The target is a DUF551 domain-containing protein from Alphaproteobacteria, possibly a single domain of it.

Target sequence: MNVDWISIADKVPDDGTNVLVTTEYAGKRYVTAAHRHGAFWLGSESHEVLLGDVVAWVELPEPWSS

Starting antibody Fv, with VH and VL each numbered sequentially: VH: EVQLVESGGGLVQPGRSLKLSCLASGSTIIFDLMKWIRQAPGKGLEWVASISRDGGKTYYADTVKGRFTISRDNARNTLYLQMTSLRSEDTALYYCAAEGQQINGQPRFFWGPGTVVTVSS VL: EIVLTQSPTTMAASPGEKVTLNCLASSSVSFMTWYQQKSGASPKLWIYGTSNLVSGVPNRFSGSGSGTSYSLAISSMEAEDVATYYCLHFDLSGPETFGAGTKLELK

Every structure and binding effect described here is computed, not measured.

The first step mutates VH isoleucine 103 to arginine, in CDR-H3, and is predicted to be harmless, with no real gain either. Ile103 only grazes the target's Asp53, and Arg103 does the same, forming no salt bridge despite its positive charge. Elsewhere, VH Glu99 stops packing against the target's Ala39. The starting design remains the current lead.

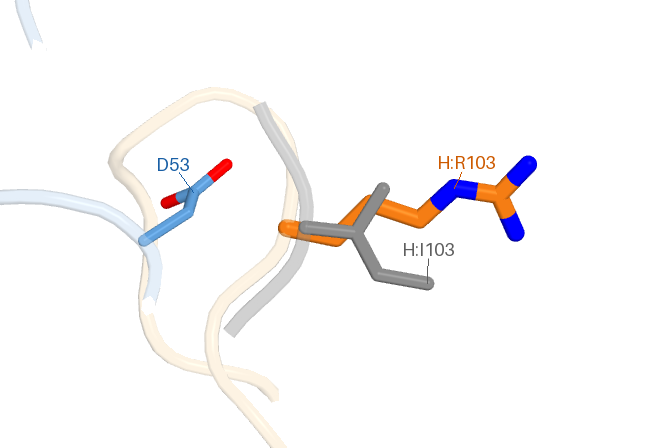
VH isoleucine 103 to arginine beside the target's Asp53, with the old side chain in gray, the new one in orange and target residues in blue. Dashes in these pictures mark polar contacts in a single prediction; the text counts only contacts that most of the models share.

The next step pairs VH glycine 100 to valine, in CDR-H3, with VL leucine 92 to serine, in CDR-L3. Together they are predicted to be helpful. VH position 100 just brushes the target's Ala39 with either residue. VL Leu92 lies against the target's His35 and Leu42, while the smaller serine keeps only His35.

The new contacts appear elsewhere: VH Ser52 meets the target's Asp15, VH Gln101 packs against the target's Ala39, and VH Gln102 makes a backbone-to-backbone hydrogen bond with that same alanine. The loops may be settling into a better fit, but neither mutation can be credited alone. Both enter the current lead.

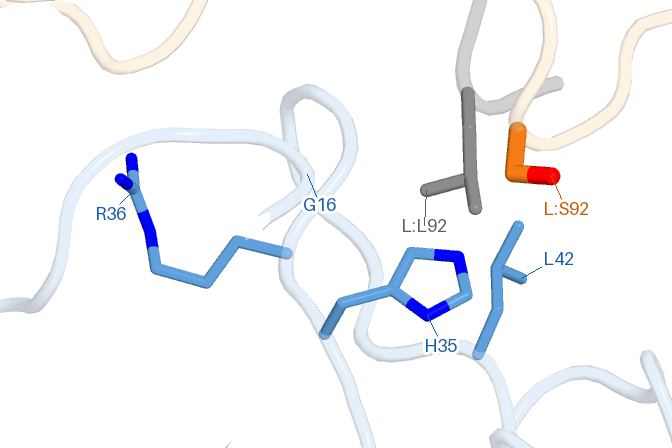
VL leucine 92 to serine, with the target's Gly16, His35, Arg36 and Leu42.

Mutating VL phenylalanine 90 to tyrosine, in CDR-L3, is predicted to be very harmful. Phe90 rests against the target's His37 and Phe40, an aromatic pair well suited to a nonpolar ring. With tyrosine, the complex cannot be modelled with confidence. The only addition is a hydroxyl group, so the site may lack either room or a hydrogen-bond partner for it. Phe90 stays.

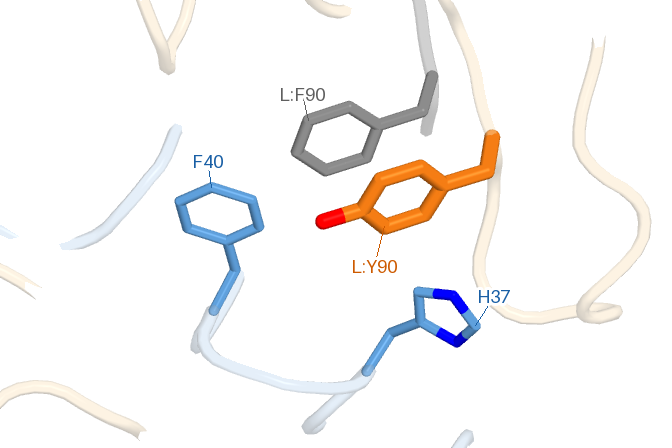
VL phenylalanine 90 to tyrosine, with the target's His37 and Phe40.

VH glutamate 99 to threonine, in CDR-H3, is predicted to do great harm. Glu99 packs against the target's Ala39 and hydrogen-bonds to its backbone, whereas the threonine variant has no reliable placement on the target. A carboxylate on a long side chain is a good acceptor for a backbone NH, and the short, branched threonine probably cannot reach as far. The current lead keeps glutamate.

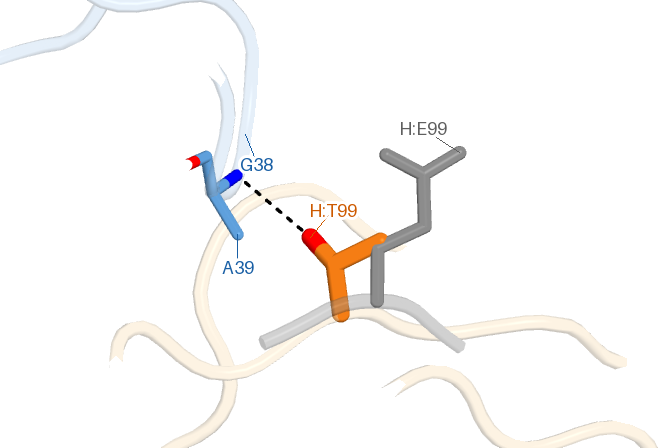
VH glutamate 99 to threonine, with the target's Gly38 and Ala39.

In CDR-L1, VL serine 30 to asparagine is predicted to be helpful. Both residues lie against His47, in a loop of the target, so the contacts do not explain the gain. The somewhat larger amide may simply fit the polar histidine ring better. Asn30 joins the current lead.

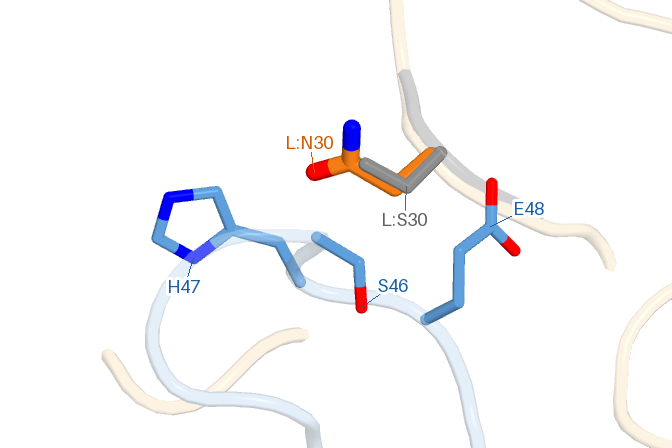
VL serine 30 to asparagine, with the target's Ser46, His47 and Glu48.

For VH aspartate 32 to glutamate, in CDR-H1, the prediction is a harmful effect. In the current lead, Asp32 forms a salt bridge with the target's Arg36 and sits against its Gly38. Glutamate keeps both, but its extra methylene brings the negative charge close to the target's Asp15. VH Gln101 also shifts from the target's Ala39 to its Ile8. Repulsion is a plausible cause of the loss: lengthening a side chain can give it a new neighbor even when its charge is unchanged. Asp32 is retained.

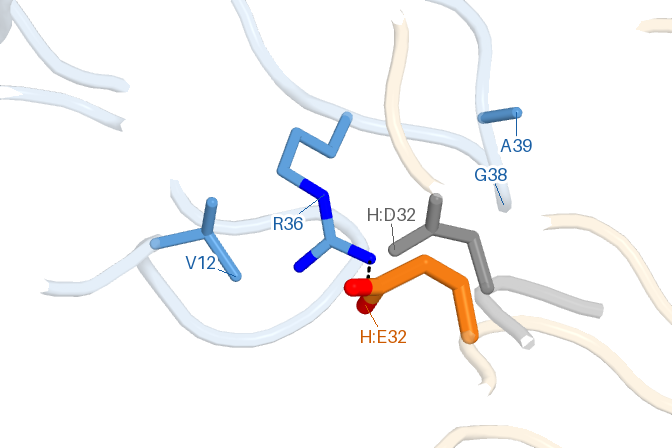
VH aspartate 32 to glutamate, with the target's Val12, Arg36, Gly38 and Ala39.

Changing VH asparagine 104 to arginine, in CDR-H3, is predicted to be helpful. Asn104 holds the target's Asp53 through a backbone hydrogen bond. Arginine instead forms salt bridges with Asp53 and Glu24, both on strands of the target. Its broad guanidinium group suits neighboring acids, and this pairing appears to outweigh the like charge of the target's nearby Arg29.

The surrounding contacts adjust too. VH Asp32, Glu99 and Ile103 gain packing on the target's Ala39, Phe40 and Ala9, respectively. VH Lys57 loses its hydrogen bond to the backbone of the target's Asp15, and VH Phe109 leaves Ala39. The current lead now carries Arg104.

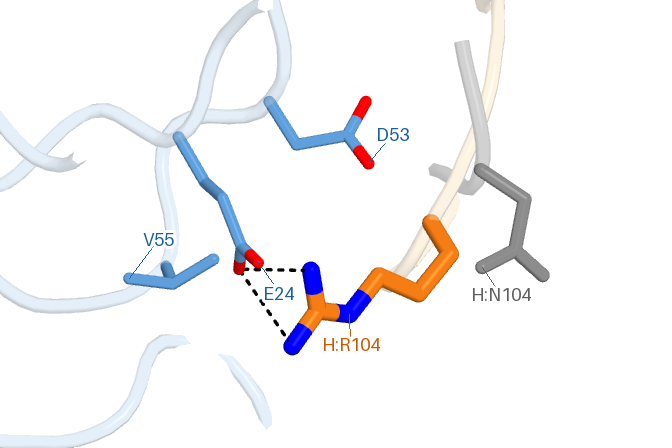
VH asparagine 104 to arginine, with the target's Glu24, Asp53 and Val55.

VL glycine 94 to leucine, in CDR-L3, is predicted to be harmful. The glycine skims the target's His37, while the leucine finds no lasting partner. Nearby, VL Ser92 trades packing on the target's His35 for a hydrogen bond, and VL Phe31 loses contact with the target's Glu48. Glycine allows backbone angles that leucine does not, so the mutation may disturb the loop while adding no hydrophobic contact of its own. It is dropped.

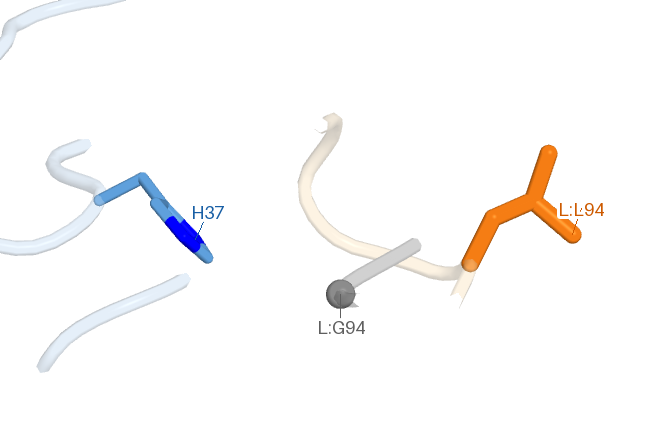
VL glycine 94 to leucine, with the target's His37.

With VL serine 92 to tyrosine, the predicted effect is strongly harmful. Serine touches the target's His35, and tyrosine reaches both His35 and His47. VH Asp32 gains packing on the target's Arg36 and VH Gln101 a hydrogen bond to the backbone of its Val54, while VL Phe31 loses the target's Glu48. Added contacts evidently do not ensure a better design. The ring may be too bulky here, a reading compatible with the earlier step that replaced leucine, although that step does not isolate this position. Ser92 remains.

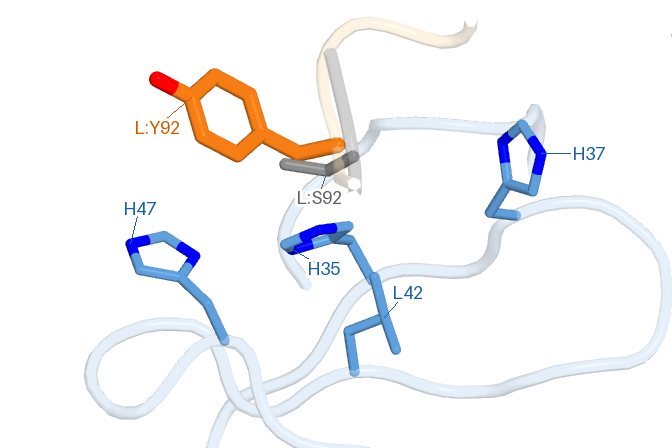
VL serine 92 to tyrosine, with the target's His35, His37, Leu42 and His47.

VH aspartate 32 to tyrosine is predicted to be severely harmful. Asp32 by now lies against the target's Gly38 and Ala39 as well as pairing with Arg36, and the tyrosine variant yields no trustworthy complex. Tyrosine removes the charge and puts a large ring beside a tight target loop. Taken with the glutamate result, this suggests that the position needs a side chain both acidic and short. The current lead is unchanged.

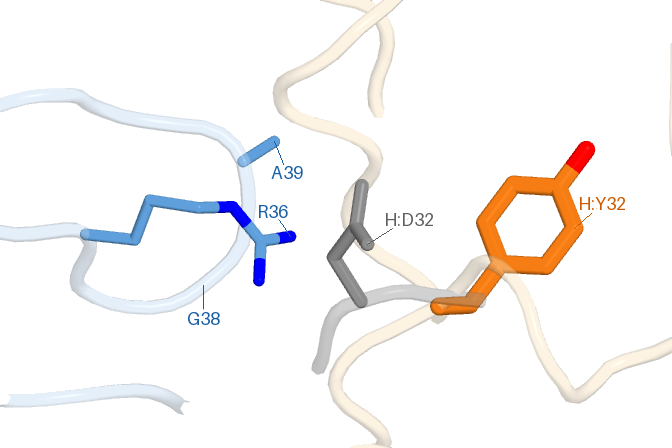
VH aspartate 32 to tyrosine, laid onto the earlier design's pose, with the target's Arg36, Gly38 and Ala39.

Mutating VL phenylalanine 90 to glycine is predicted to be very harmful. The ring that packs against the target's His37 and Phe40 is gone, and no dependable binding arrangement emerges. Since both adding a hydroxyl and removing the side chain are so costly, the site seems closely matched to phenylalanine, which is kept.

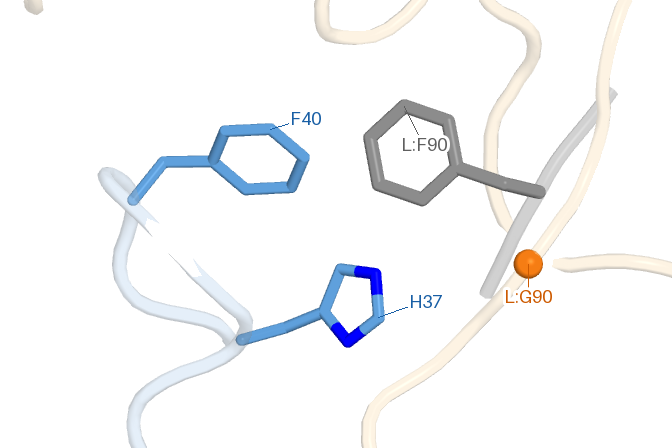
VL phenylalanine 90 to glycine, with the target's His37 and Phe40.

The following step combines VH isoleucine 103 to arginine with VH proline 107 to methionine, both in CDR-H3. The pair is predicted to be harmful. Each new residue keeps its predecessor's partners on the target: Ala9 for position 103, and Ala39 and Phe40 for position 107. However, VH Arg104 loses its salt bridge to the target's Asp53, and VH Asp32 and Glu99 lose packing on Ala39 and Phe40, respectively. New hydrogen bonds from VH Lys57 and Gln101 to the target's backbone apparently do not compensate.

Losing proline may loosen the loop, or the adjacent arginines may repel each other. Arg103 was harmless earlier, but Arg104 was absent then, so the blame cannot be assigned. Neither mutation is kept.

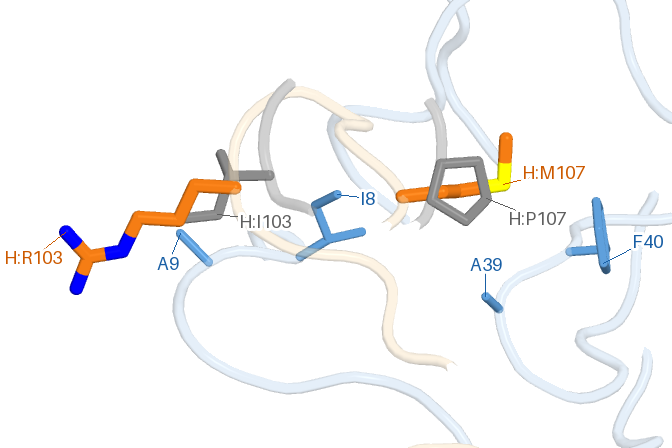
VH proline 107 to methionine and VH isoleucine 103 to arginine, with the target's Ile8, Ala9, Ala39 and Phe40.

A strongly harmful effect is predicted for VL proline 95 to lysine, in CDR-L3. Neither residue makes steady contact with the target. VL Phe31 loses the target's Glu48, and VH Lys57 exchanges packing on the target's Asp15 for a hydrogen bond to its backbone. These small shifts hardly explain so large a loss. Proline may be holding CDR-L3 in shape for the residues that do touch the target, and it stays in the current lead.

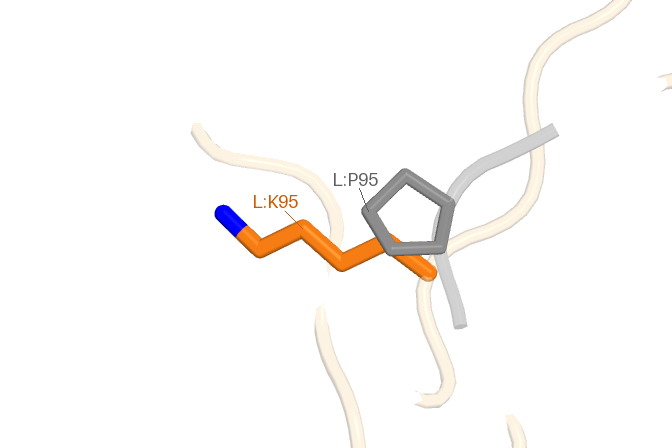
VL proline 95 to lysine, with no target residue close enough to be drawn.

VH glycine 105 to asparagine, in CDR-H3, is predicted to be very harmful. Asparagine preserves the glycine's backbone hydrogen bond to the target's Asp53 and adds a bond to the backbone of its Leu51. Elsewhere, VH Arg53 and Phe109 gain packing, but VH Asp32, Lys57 and Glu99 lose theirs on the target's Ala39, Asp15 and Phe40, respectively. Accommodating a side chain here may shift the whole VH surface, costing more than the new bond returns. Gly105 is retained.

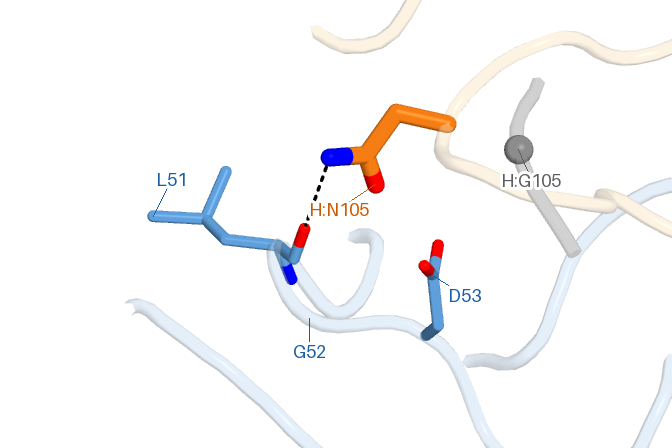
VH glycine 105 to asparagine, with the target's Leu51, Gly52 and Asp53.

In CDR-L2, VL glycine 49 to tyrosine is predicted to do great harm. The glycine lightly touches the target's Val49, and with tyrosine the antibody can no longer be placed confidently. A light contact need not mean there is space to fill, and the ring probably crowds the target or the neighboring antibody loops. The mutation is set aside.

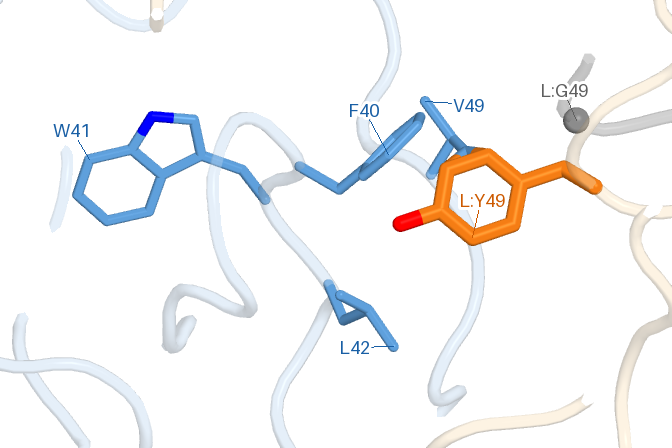
VL glycine 49 to tyrosine, with the target's Phe40, Trp41, Leu42 and Val49.

For VL aspartate 91 to methionine, in CDR-L3, the prediction is severely harmful. Asp91 grazes the target's His37 and Leu42, and methionine grazes only His37. VL Phe90 gains packing on Leu42, while VL Phe31 loses the target's Glu48. The contacts give little reason for a loss this large, though the aspartate may support the loop through polar interactions that methionine cannot make. Asp91 stays.

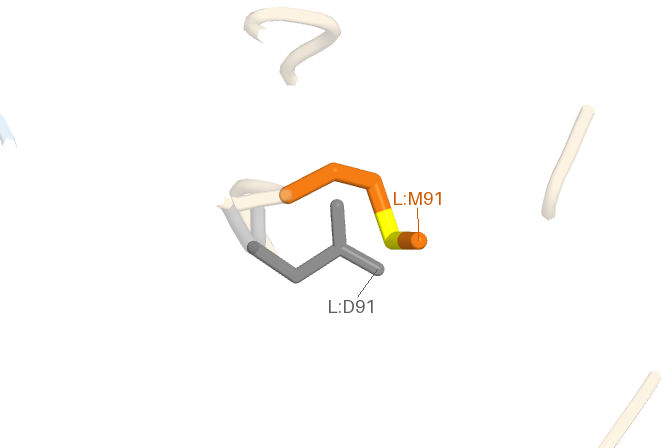
VL aspartate 91 to methionine, with no target residue close enough to be drawn.

Mutating VH phenylalanine 109 to tryptophan, in CDR-H3, is predicted to be harmful. Both rings pack against the target's Phe40, so the contacts leave the loss unexplained. The larger indole gains no new partner and may fit less well among the other residues gathered around Phe40. The current lead keeps Phe109.

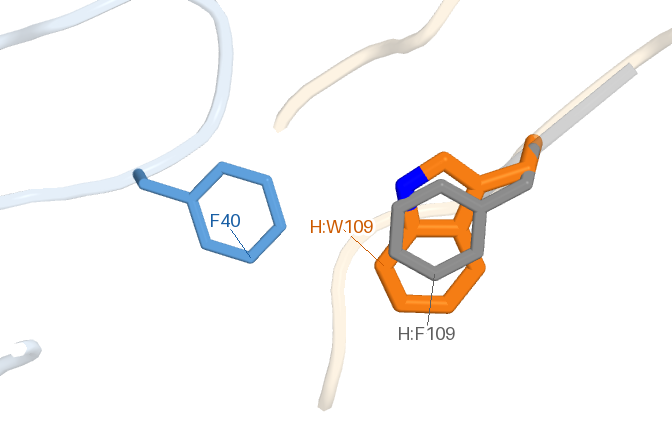
VH phenylalanine 109 to tryptophan, with the target's Phe40.

The best design overall carries VH glycine 100 to valine, VH asparagine 104 to arginine, VL serine 30 to asparagine and VL leucine 92 to serine. It is predicted to bind far better than the starting design, and its interface is modelled with moderate confidence.

Final sequence: VH: EVQLVESGGGLVQPGRSLKLSCLASGSTIIFDLMKWIRQAPGKGLEWVASISRDGGKTYYADTVKGRFTISRDNARNTLYLQMTSLRSEDTALYYCAAEVQQIRGQPRFFWGPGTVVTVSS VL: EIVLTQSPTTMAASPGEKVTLNCLASSSVNFMTWYQQKSGASPKLWIYGTSNLVSGVPNRFSGSGSGTSYSLAISSMEAEDVATYYCLHFDSSGPETFGAGTKLELK

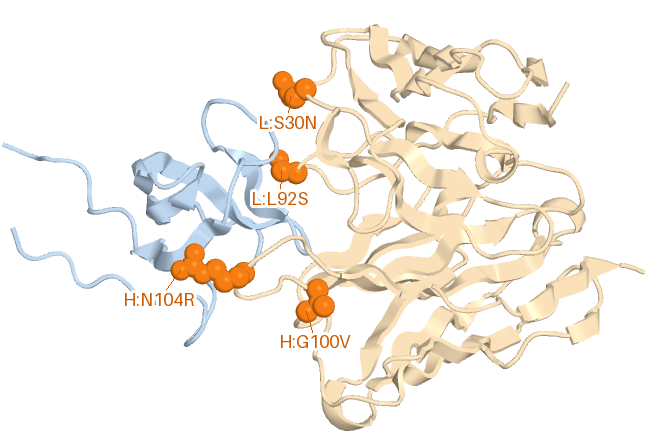
The whole final complex, with the target in pale blue, the binder in pale orange and the side chains that differ from the start as orange spheres.

The predictions favor a binder that fits closely around the target's stretch from Arg36 to Phe40. They call for a short acid at VH 32 to pair with Arg36, glutamate at VH 99 to reach the backbone of Ala39, and phenylalanines at VL 90, against His37 and Phe40, and at VH 109, against Phe40. VL Phe31 and Tyr48 extend the aromatic packing to the target's Val49, and VH Gln101 hydrogen-bonds to its Trp41, although these three positions are untested.

Around that center, the predictions favor arginine at VH 104 for the target's Glu24 and Asp53, and asparagine at VL 30 beside its His47. Serine at VL 92, against the target's His35, fares far better than tyrosine, but its advantage over leucine is seen only together with VH Val100.

What they disfavor is negative charge extended toward the target's Asp15, larger rings where phenylalanine already fits, and side chains in place of the glycines at VH 105, VL 49 and VL 94. They also favor leaving VL Asp91 and Pro95 alone: these residues make little or no contact with the target, yet may maintain the loop shape that it needs.